The starting design was a nanobody (VHH) that sat against a largely helical, glutamate-rich surface of its target, a type II toxin-antitoxin system RelE/ParE family toxin from the Chryseobacterium group. All structures were computed rather than measured, and each reported effect rested on a score given to the predicted interface.

Target sequence: MFKIRWMPEAEQEYYSTLEYWIEHNKSTEYSLKIMQEVERFEEILISNPHLGKTTNTELSVLKITMLNQFYIYYKVTQRTINIIAFKSTHEDHHKHGLGI

Starting design: DVQLVESGGGLVQAGGSLRLSCAASGFIPNALGSYWGRQAPGKGREWVSGIFERGGFAAYASSVKGRFTISRDNAKNTLYLQMNNLKPEDTALYYCARSESYRLRPEKFGYWGQGTQVTVSS

Predicted complex (target, then binder):
């Protein structure tokens, strides 16, 4: 059975996103939706680890688009799905240090 | 170290109200949220409500929004859950938690109380 592991940088990006939307909206509603969707995708990935689109074949990096607003970047090892980045679709994606 | 002790559970008829309390002793470094969770008979644990330390905003699961109100008294280090218009499906062991993450899965919470039983009769 696959397990999910968040790399520290990815987890920090995700948490910063949640905190940004709480402060921006003065409400938890959107950040709660983001949290629920992330946990739903984690379950889907455990069942179907190669669901994402390949974005870097040499580094075996996969990408999922979530809520039409976020990318989840990950790699699949033997029994582990490693979440390596969590980015807004409106961020400067040309600055990714992940070869994507 | 931290101890979390819940109280205020009991037997109540549908439509009734209860107020749960969670007294904490000690300090949890780097806590990101203070949560209420519950476990119904024969089911897994579920997140019910939380106060996120960033901004102090409350959040609620859709099943309880509009009926439950989370609050806290920082001077008493106590978390509360006011439960109104209770339904039989709210029957569960209610526990409080302090978390170092924004995870909604209860198995990711760091510190747990023993829980207080709420039983809602029809």

Residues were numbered sequentially along each chain, not by an antibody scheme. In the binder's CDR3, Y102 lay against target Y15, L18 and E19 and hydrogen-bonded to E19, while L104 rested on target L32, M35, Q36 and E39. Binder R103 formed salt bridges with target E11 and E42, and R105 with E42 and E43.

In CDR2, F52 and F57 shared a patch around target I22 and T28, R54 touched target E19, and A58 and A59 met target T28. Binder L32 in CDR1 contacted target Y15, and framework W47 contacted the target's own L32.

## Mutant 1: F57→K

F57→K in CDR2 left the score essentially unchanged and was not retained. The phenylalanine had touched target I22, K26 and T28, and lysine kept I22 and T28, suggesting that its aliphatic stem could stand in for the ring.

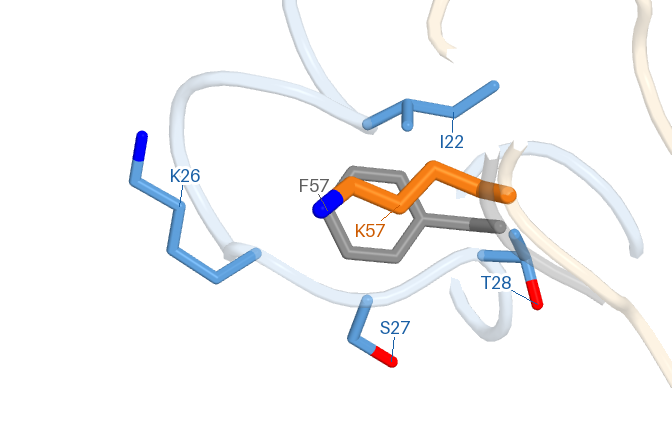
F57→K beside target I22, K26 and T28, with the old side chain gray, the new one orange and target residues blue. Throughout, dashed lines are the polar contacts of just the one model drawn; the text goes by what most predictions agree on, which may be fewer bonds.

## Mutant 2: R54→H/Y102→R

R54→H/Y102→R, spanning CDR2 and CDR3, was inferior to the starting design by the score. Both original residues had contacted target E19, with the tyrosine also covering Y15 and L18. The mutant could not be placed reliably, so its contacts were unknown and neither mutation could be singled out.

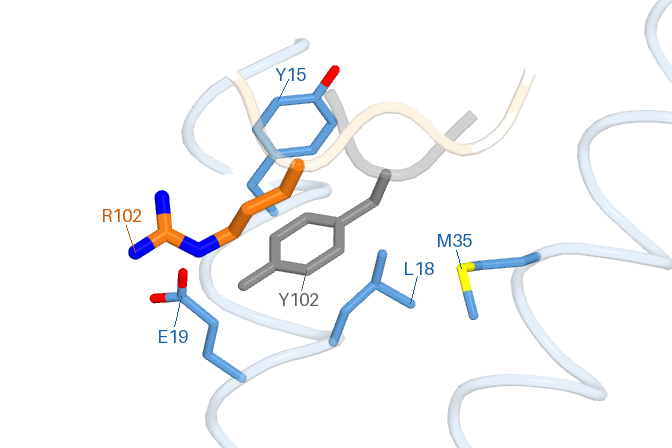
Y102→R, overlaid on the earlier design's pose, near target Y15, L18, E19 and M35.

## Mutant 3: R105→N

The predicted effect of R105→N in CDR3 was neutral, and arginine stayed. Asparagine preserved the backbone hydrogen bond with target E39 but gave up the packing there and the salt bridges to E42 and E43. Those charge pairs apparently added little, as is common where water competes for them.

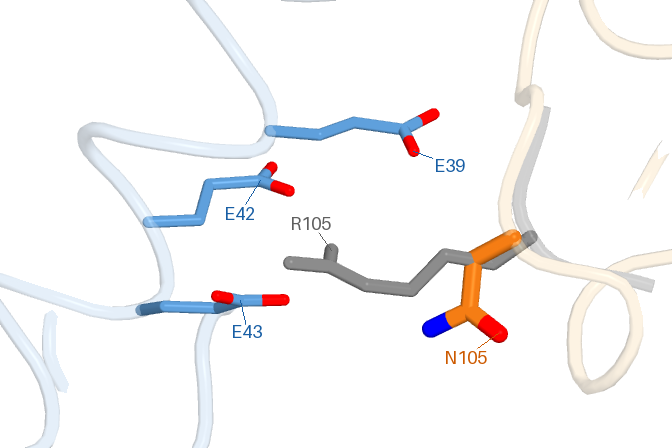
R105→N beside target E39, E42 and E43.

## Mutant 4: F52→T/L104→K

Combining F52→T in CDR2 with L104→K in CDR3 was expected to reduce affinity. Both original side chains had touched target M35, with F52 extending to target I22 and L104 to target L32. No dependable pose emerged. Loss of nonpolar cover was a plausible cause, although the two mutations were not separated.

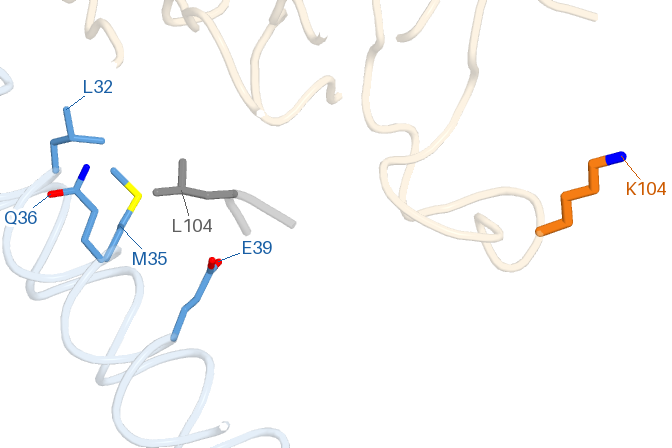
L104→K, superimposed on the earlier design's pose, among target L32, M35, Q36 and E39.

## Mutant 5: Y102→E/R103→V

The CDR3 pair Y102→E/R103→V had a negative predicted effect. It put an acid where tyrosine had bonded to target E19 and removed the arginine that had touched target W6 and paired with E11 and E42. Charge repulsion may have contributed, but the modelled placement was too uncertain to show it.

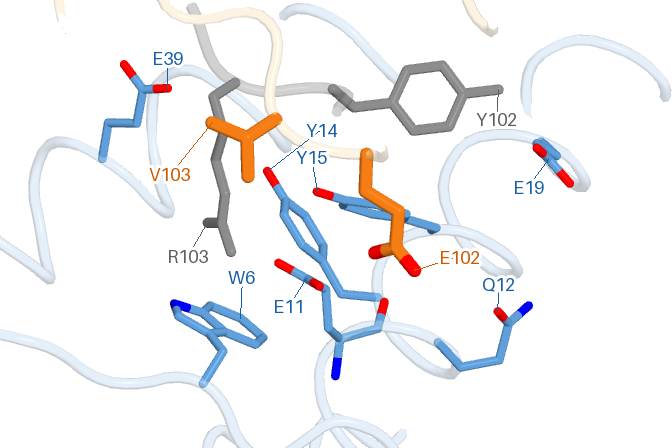
Y102→E/R103→V, laid onto the earlier design's pose, near target W6, E11, Y15, E19 and E39.

## Mutant 6: R54→N/R103→N

By the score, R54→N/R103→N was inferior to the starting design. Short, neutral amides replaced the arginines facing target E19 from CDR2 and target E11 and E42 from CDR3. This perhaps weakened the match to an acidic surface, but no trustworthy new contacts were available.

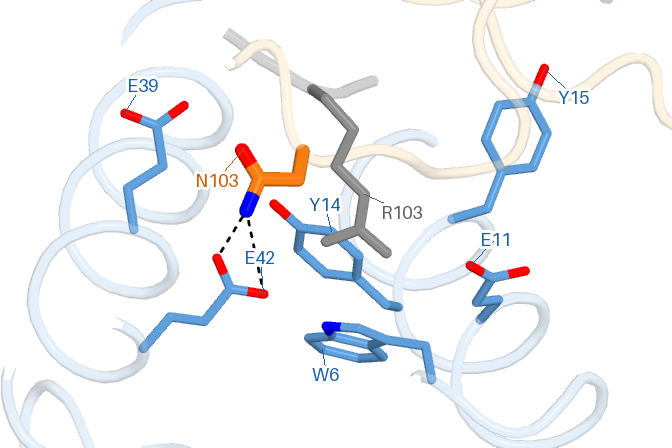
R103→N near target W6, E11, E39 and E42.

## Mutant 7: Y102→R

On its own, Y102→R was expected to reduce affinity, and it left the pose unresolved. Although arginine could in principle pair with target E19, positive charge seemed a poor substitute for the tyrosine's fit against target Y15, L18 and E19.

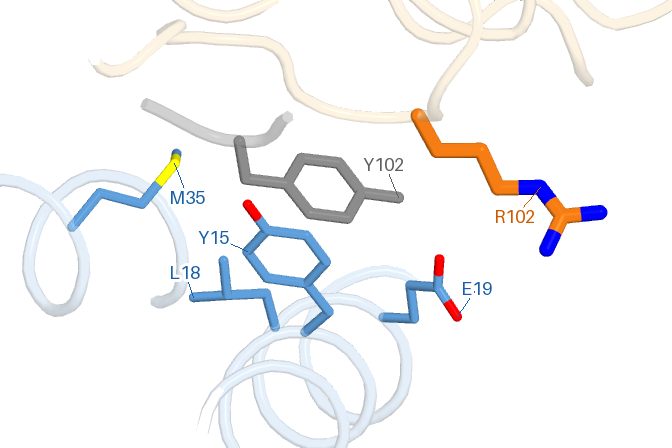
Y102→R, placed on the earlier design's pose, with target Y15, L18, E19 and M35.

## Mutant 8: Y102→F

For Y102→F, the predicted effect was negative. Phenylalanine retained the ring and lacked only the hydroxyl, which pointed to a role for the hydrogen bond with target E19. Without a reliable structure of the mutant, this remained an inference.

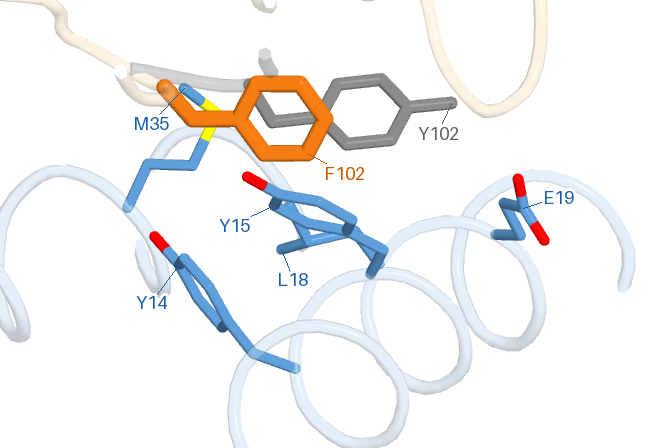
Y102→F beside target Y14, Y15, L18 and E19.

## Mutant 9: S101→K

S101→K in CDR3 was far superior by the score and became the best design so far. Serine had only grazed target Y15, whereas the longer, positively charged lysine formed a salt bridge with target E11. Binder R103 lost its contacts with target W6 and E11, and binder R105 gained a salt bridge with target E39. The benefit may therefore have reflected a better arrangement of charges along the whole loop.

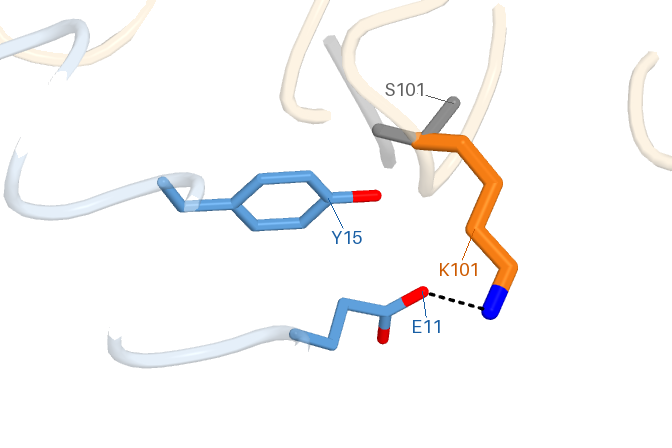
S101→K beside target E11 and Y15.

## Mutant 10: Y102→F

With K101 in place, Y102→F was expected to reduce affinity sharply. In this background the tyrosine held its original contacts plus a backbone hydrogen bond to target Y15, while the mutant had no well-defined position. The new lysine evidently did not compensate for the missing hydroxyl.

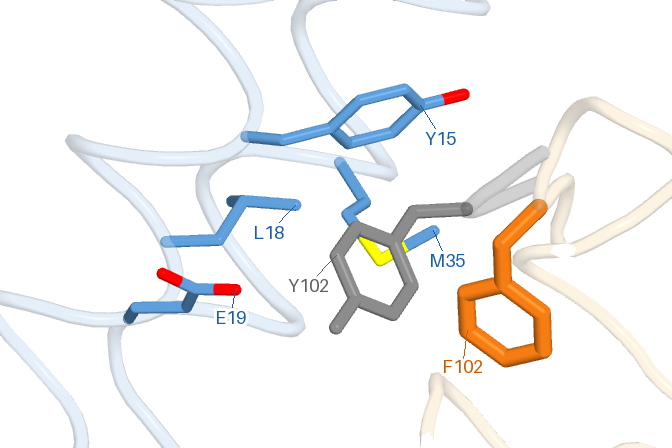
Y102→F near target Y15, L18, E19 and M35.

## Mutant 11: A59→S

A59→S in CDR2 was inferior by the score to the best design so far. Both residues lay against target T28, and binder Y102 even gained contact with target M35, so the contacts did not explain the decline. Confining a polar hydroxyl without a bonding partner was one possible cost.

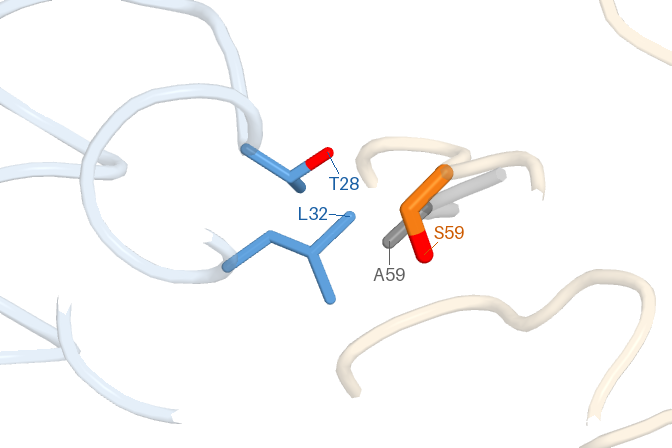
A59→S beside target T28 and L32.

## Mutant 12: Y102→N

The predicted effect of Y102→N was strongly negative, and no credible pose was obtained. Asparagine could form hydrogen bonds, but it probably lacked the size to cover target Y15 and L18 while reaching E19, as tyrosine had done.

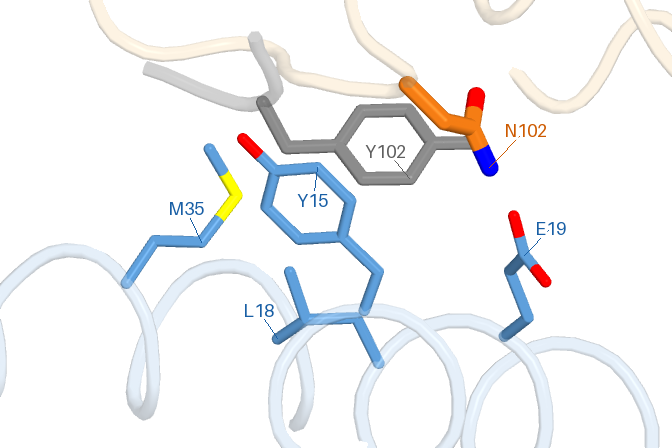
Y102→N, overlaid on the earlier design's pose, near target Y15, L18, E19 and M35.

## Mutant 13: Y102→H

Y102→H proved far inferior by the score. Histidine offered both a ring and hydrogen-bonding atoms, yet its shorter, more polar side chain may have fitted the tyrosine's site on target Y15, L18 and E19 poorly. Its own contacts could not be established.

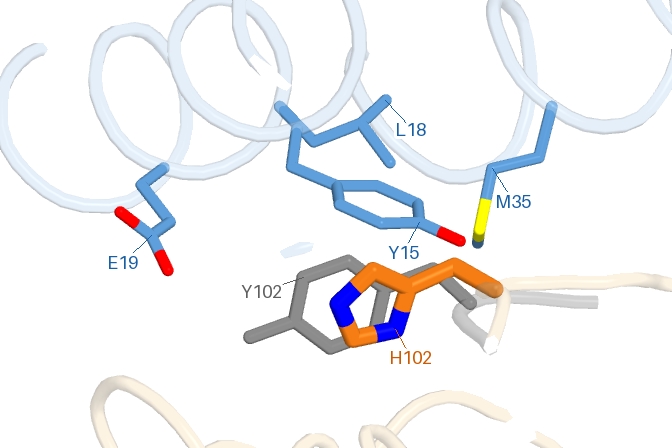
Y102→H among target Y15, L18, E19 and M35.

## Mutant 14: G55→F

G55→F in CDR2 was expected to enhance affinity and was carried forward with K101. Glycine had made no consistent contact, whereas phenylalanine lay across target E19, I22 and E23. The ring presumably used a vacant stretch of helix, where isoleucine and the methylene groups of the glutamates offered nonpolar surface.

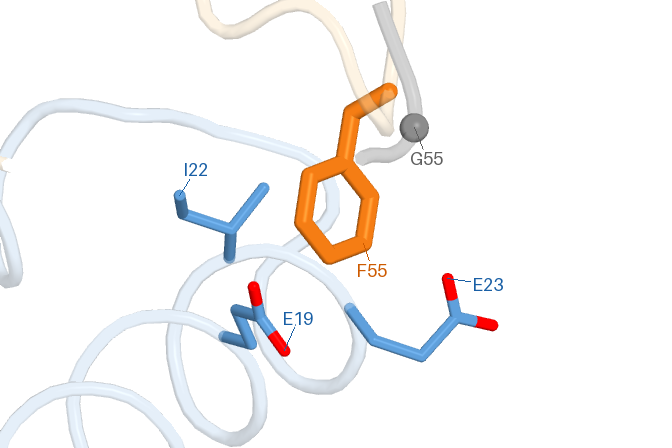
G55→F beside target E19, I22 and E23.

## Mutant 15: L32→I/Y102→K

The binder mutations L32→I/Y102→K, in CDR1 and CDR3, had a strongly negative predicted effect. Both original residues had rested on target Y15, and the mutant's placement was uncertain. Earlier results made the loss of tyrosine a likely contributor, but neither mutation was tested alone.

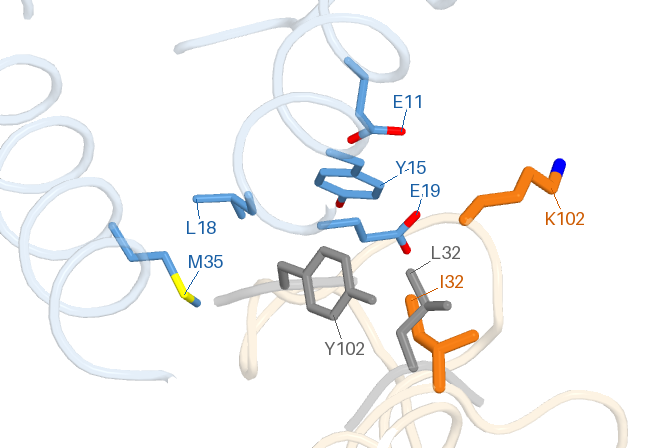
L32→I/Y102→K, superimposed on the earlier design's pose, near target E11, Y15, L18 and E19.

## Mutant 16: F57→K/R103→T

F57→K/R103→T was superior by the score, and both mutations entered the best design so far. In CDR2, K57 kept the contact with target K26 but not those with I22 and T28. In CDR3, the arginine had leaned on target E39 and paired with E42, whereas threonine hydrogen-bonded to E39. Binder R105 gained a salt bridge with target E42 and lost its backbone hydrogen bond to E39, and binder R54 stopped packing against target E19.

A smaller residue at 103 may have left target E42 more available to R105. However, F57→K had been neutral only in a different background, so the gain could be assigned only to the pair.

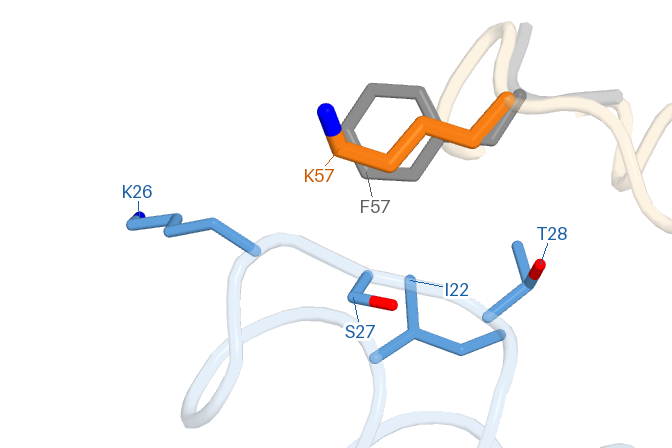
F57→K beside target I22, K26, S27 and T28.

## Mutant 17: Y102→H

On this updated design, Y102→H was expected to reduce affinity and was not retained. Histidine kept the backbone hydrogen bond to target Y15, the hydrogen bond to E19 and the packing against Y15 and L18, but no longer packed against E19. Together with the phenylalanine mutants, this suggested that the site favored both the bulk of tyrosine and its polar tip.

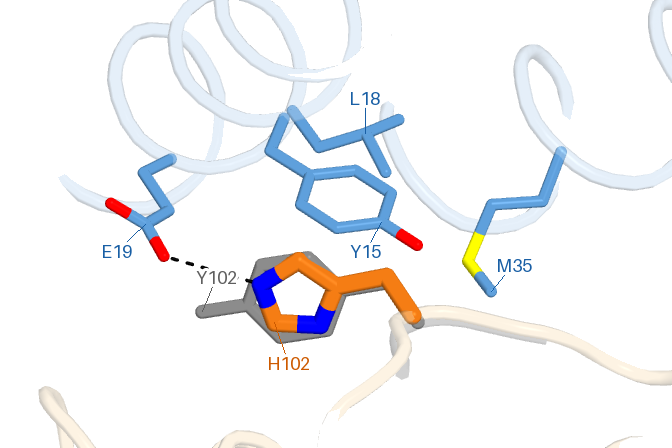
Y102→H near target Y15, L18, E19 and M35.

## The final design and the target's preferences

The best design overall was mutant 16, which carried G55→F/F57→K/S101→K/R103→T. It was far superior to the starting design by the score, and its interface was predicted with confidence.

Final design: DVQLVESGGGLVQAGGSLRLSCAASGFIPNALGSYWGRQAPGKGREWVSGIFERFGKAAYASSVKGRFTISRDNAKNTLYLQMNNLKPEDTALYYCARSEKYTLRPEKFGYWGQGTQVTVSS

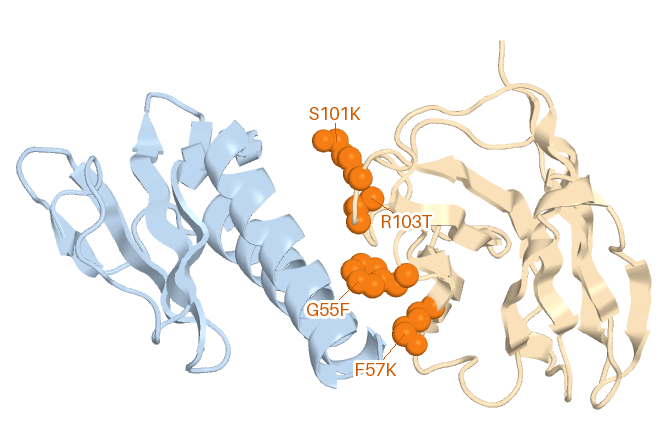
The final complex, with the target pale blue, the binder pale orange and the side chains that differ from the start as orange spheres.

The predictions favored a binder that covered the target's nonpolar helical surface and met the surrounding glutamates with well-placed positive charges. The clearest preferences were tyrosine at 102 against target Y15, L18 and E19, lysine at 101 reaching target E11, and phenylalanine rather than glycine at 55 over target I22. Hydrophobic F52 and L104 around target M35 were supported only as a pair, as were K57 and the small, polar T103.

Positive charge was not equally useful everywhere. In the final model, binder R54 paired with target E19, framework K65 with target E29, and binder R105 with target E42 and E43, yet R105 had been replaceable by asparagine in the starting design. The predictions argued against serine in place of alanine at 59, making 52 and 104 polar together, and exchanging both R54 and R103 for asparagine. Most consistently, they disfavored every design that replaced Y102, even with phenylalanine or histidine.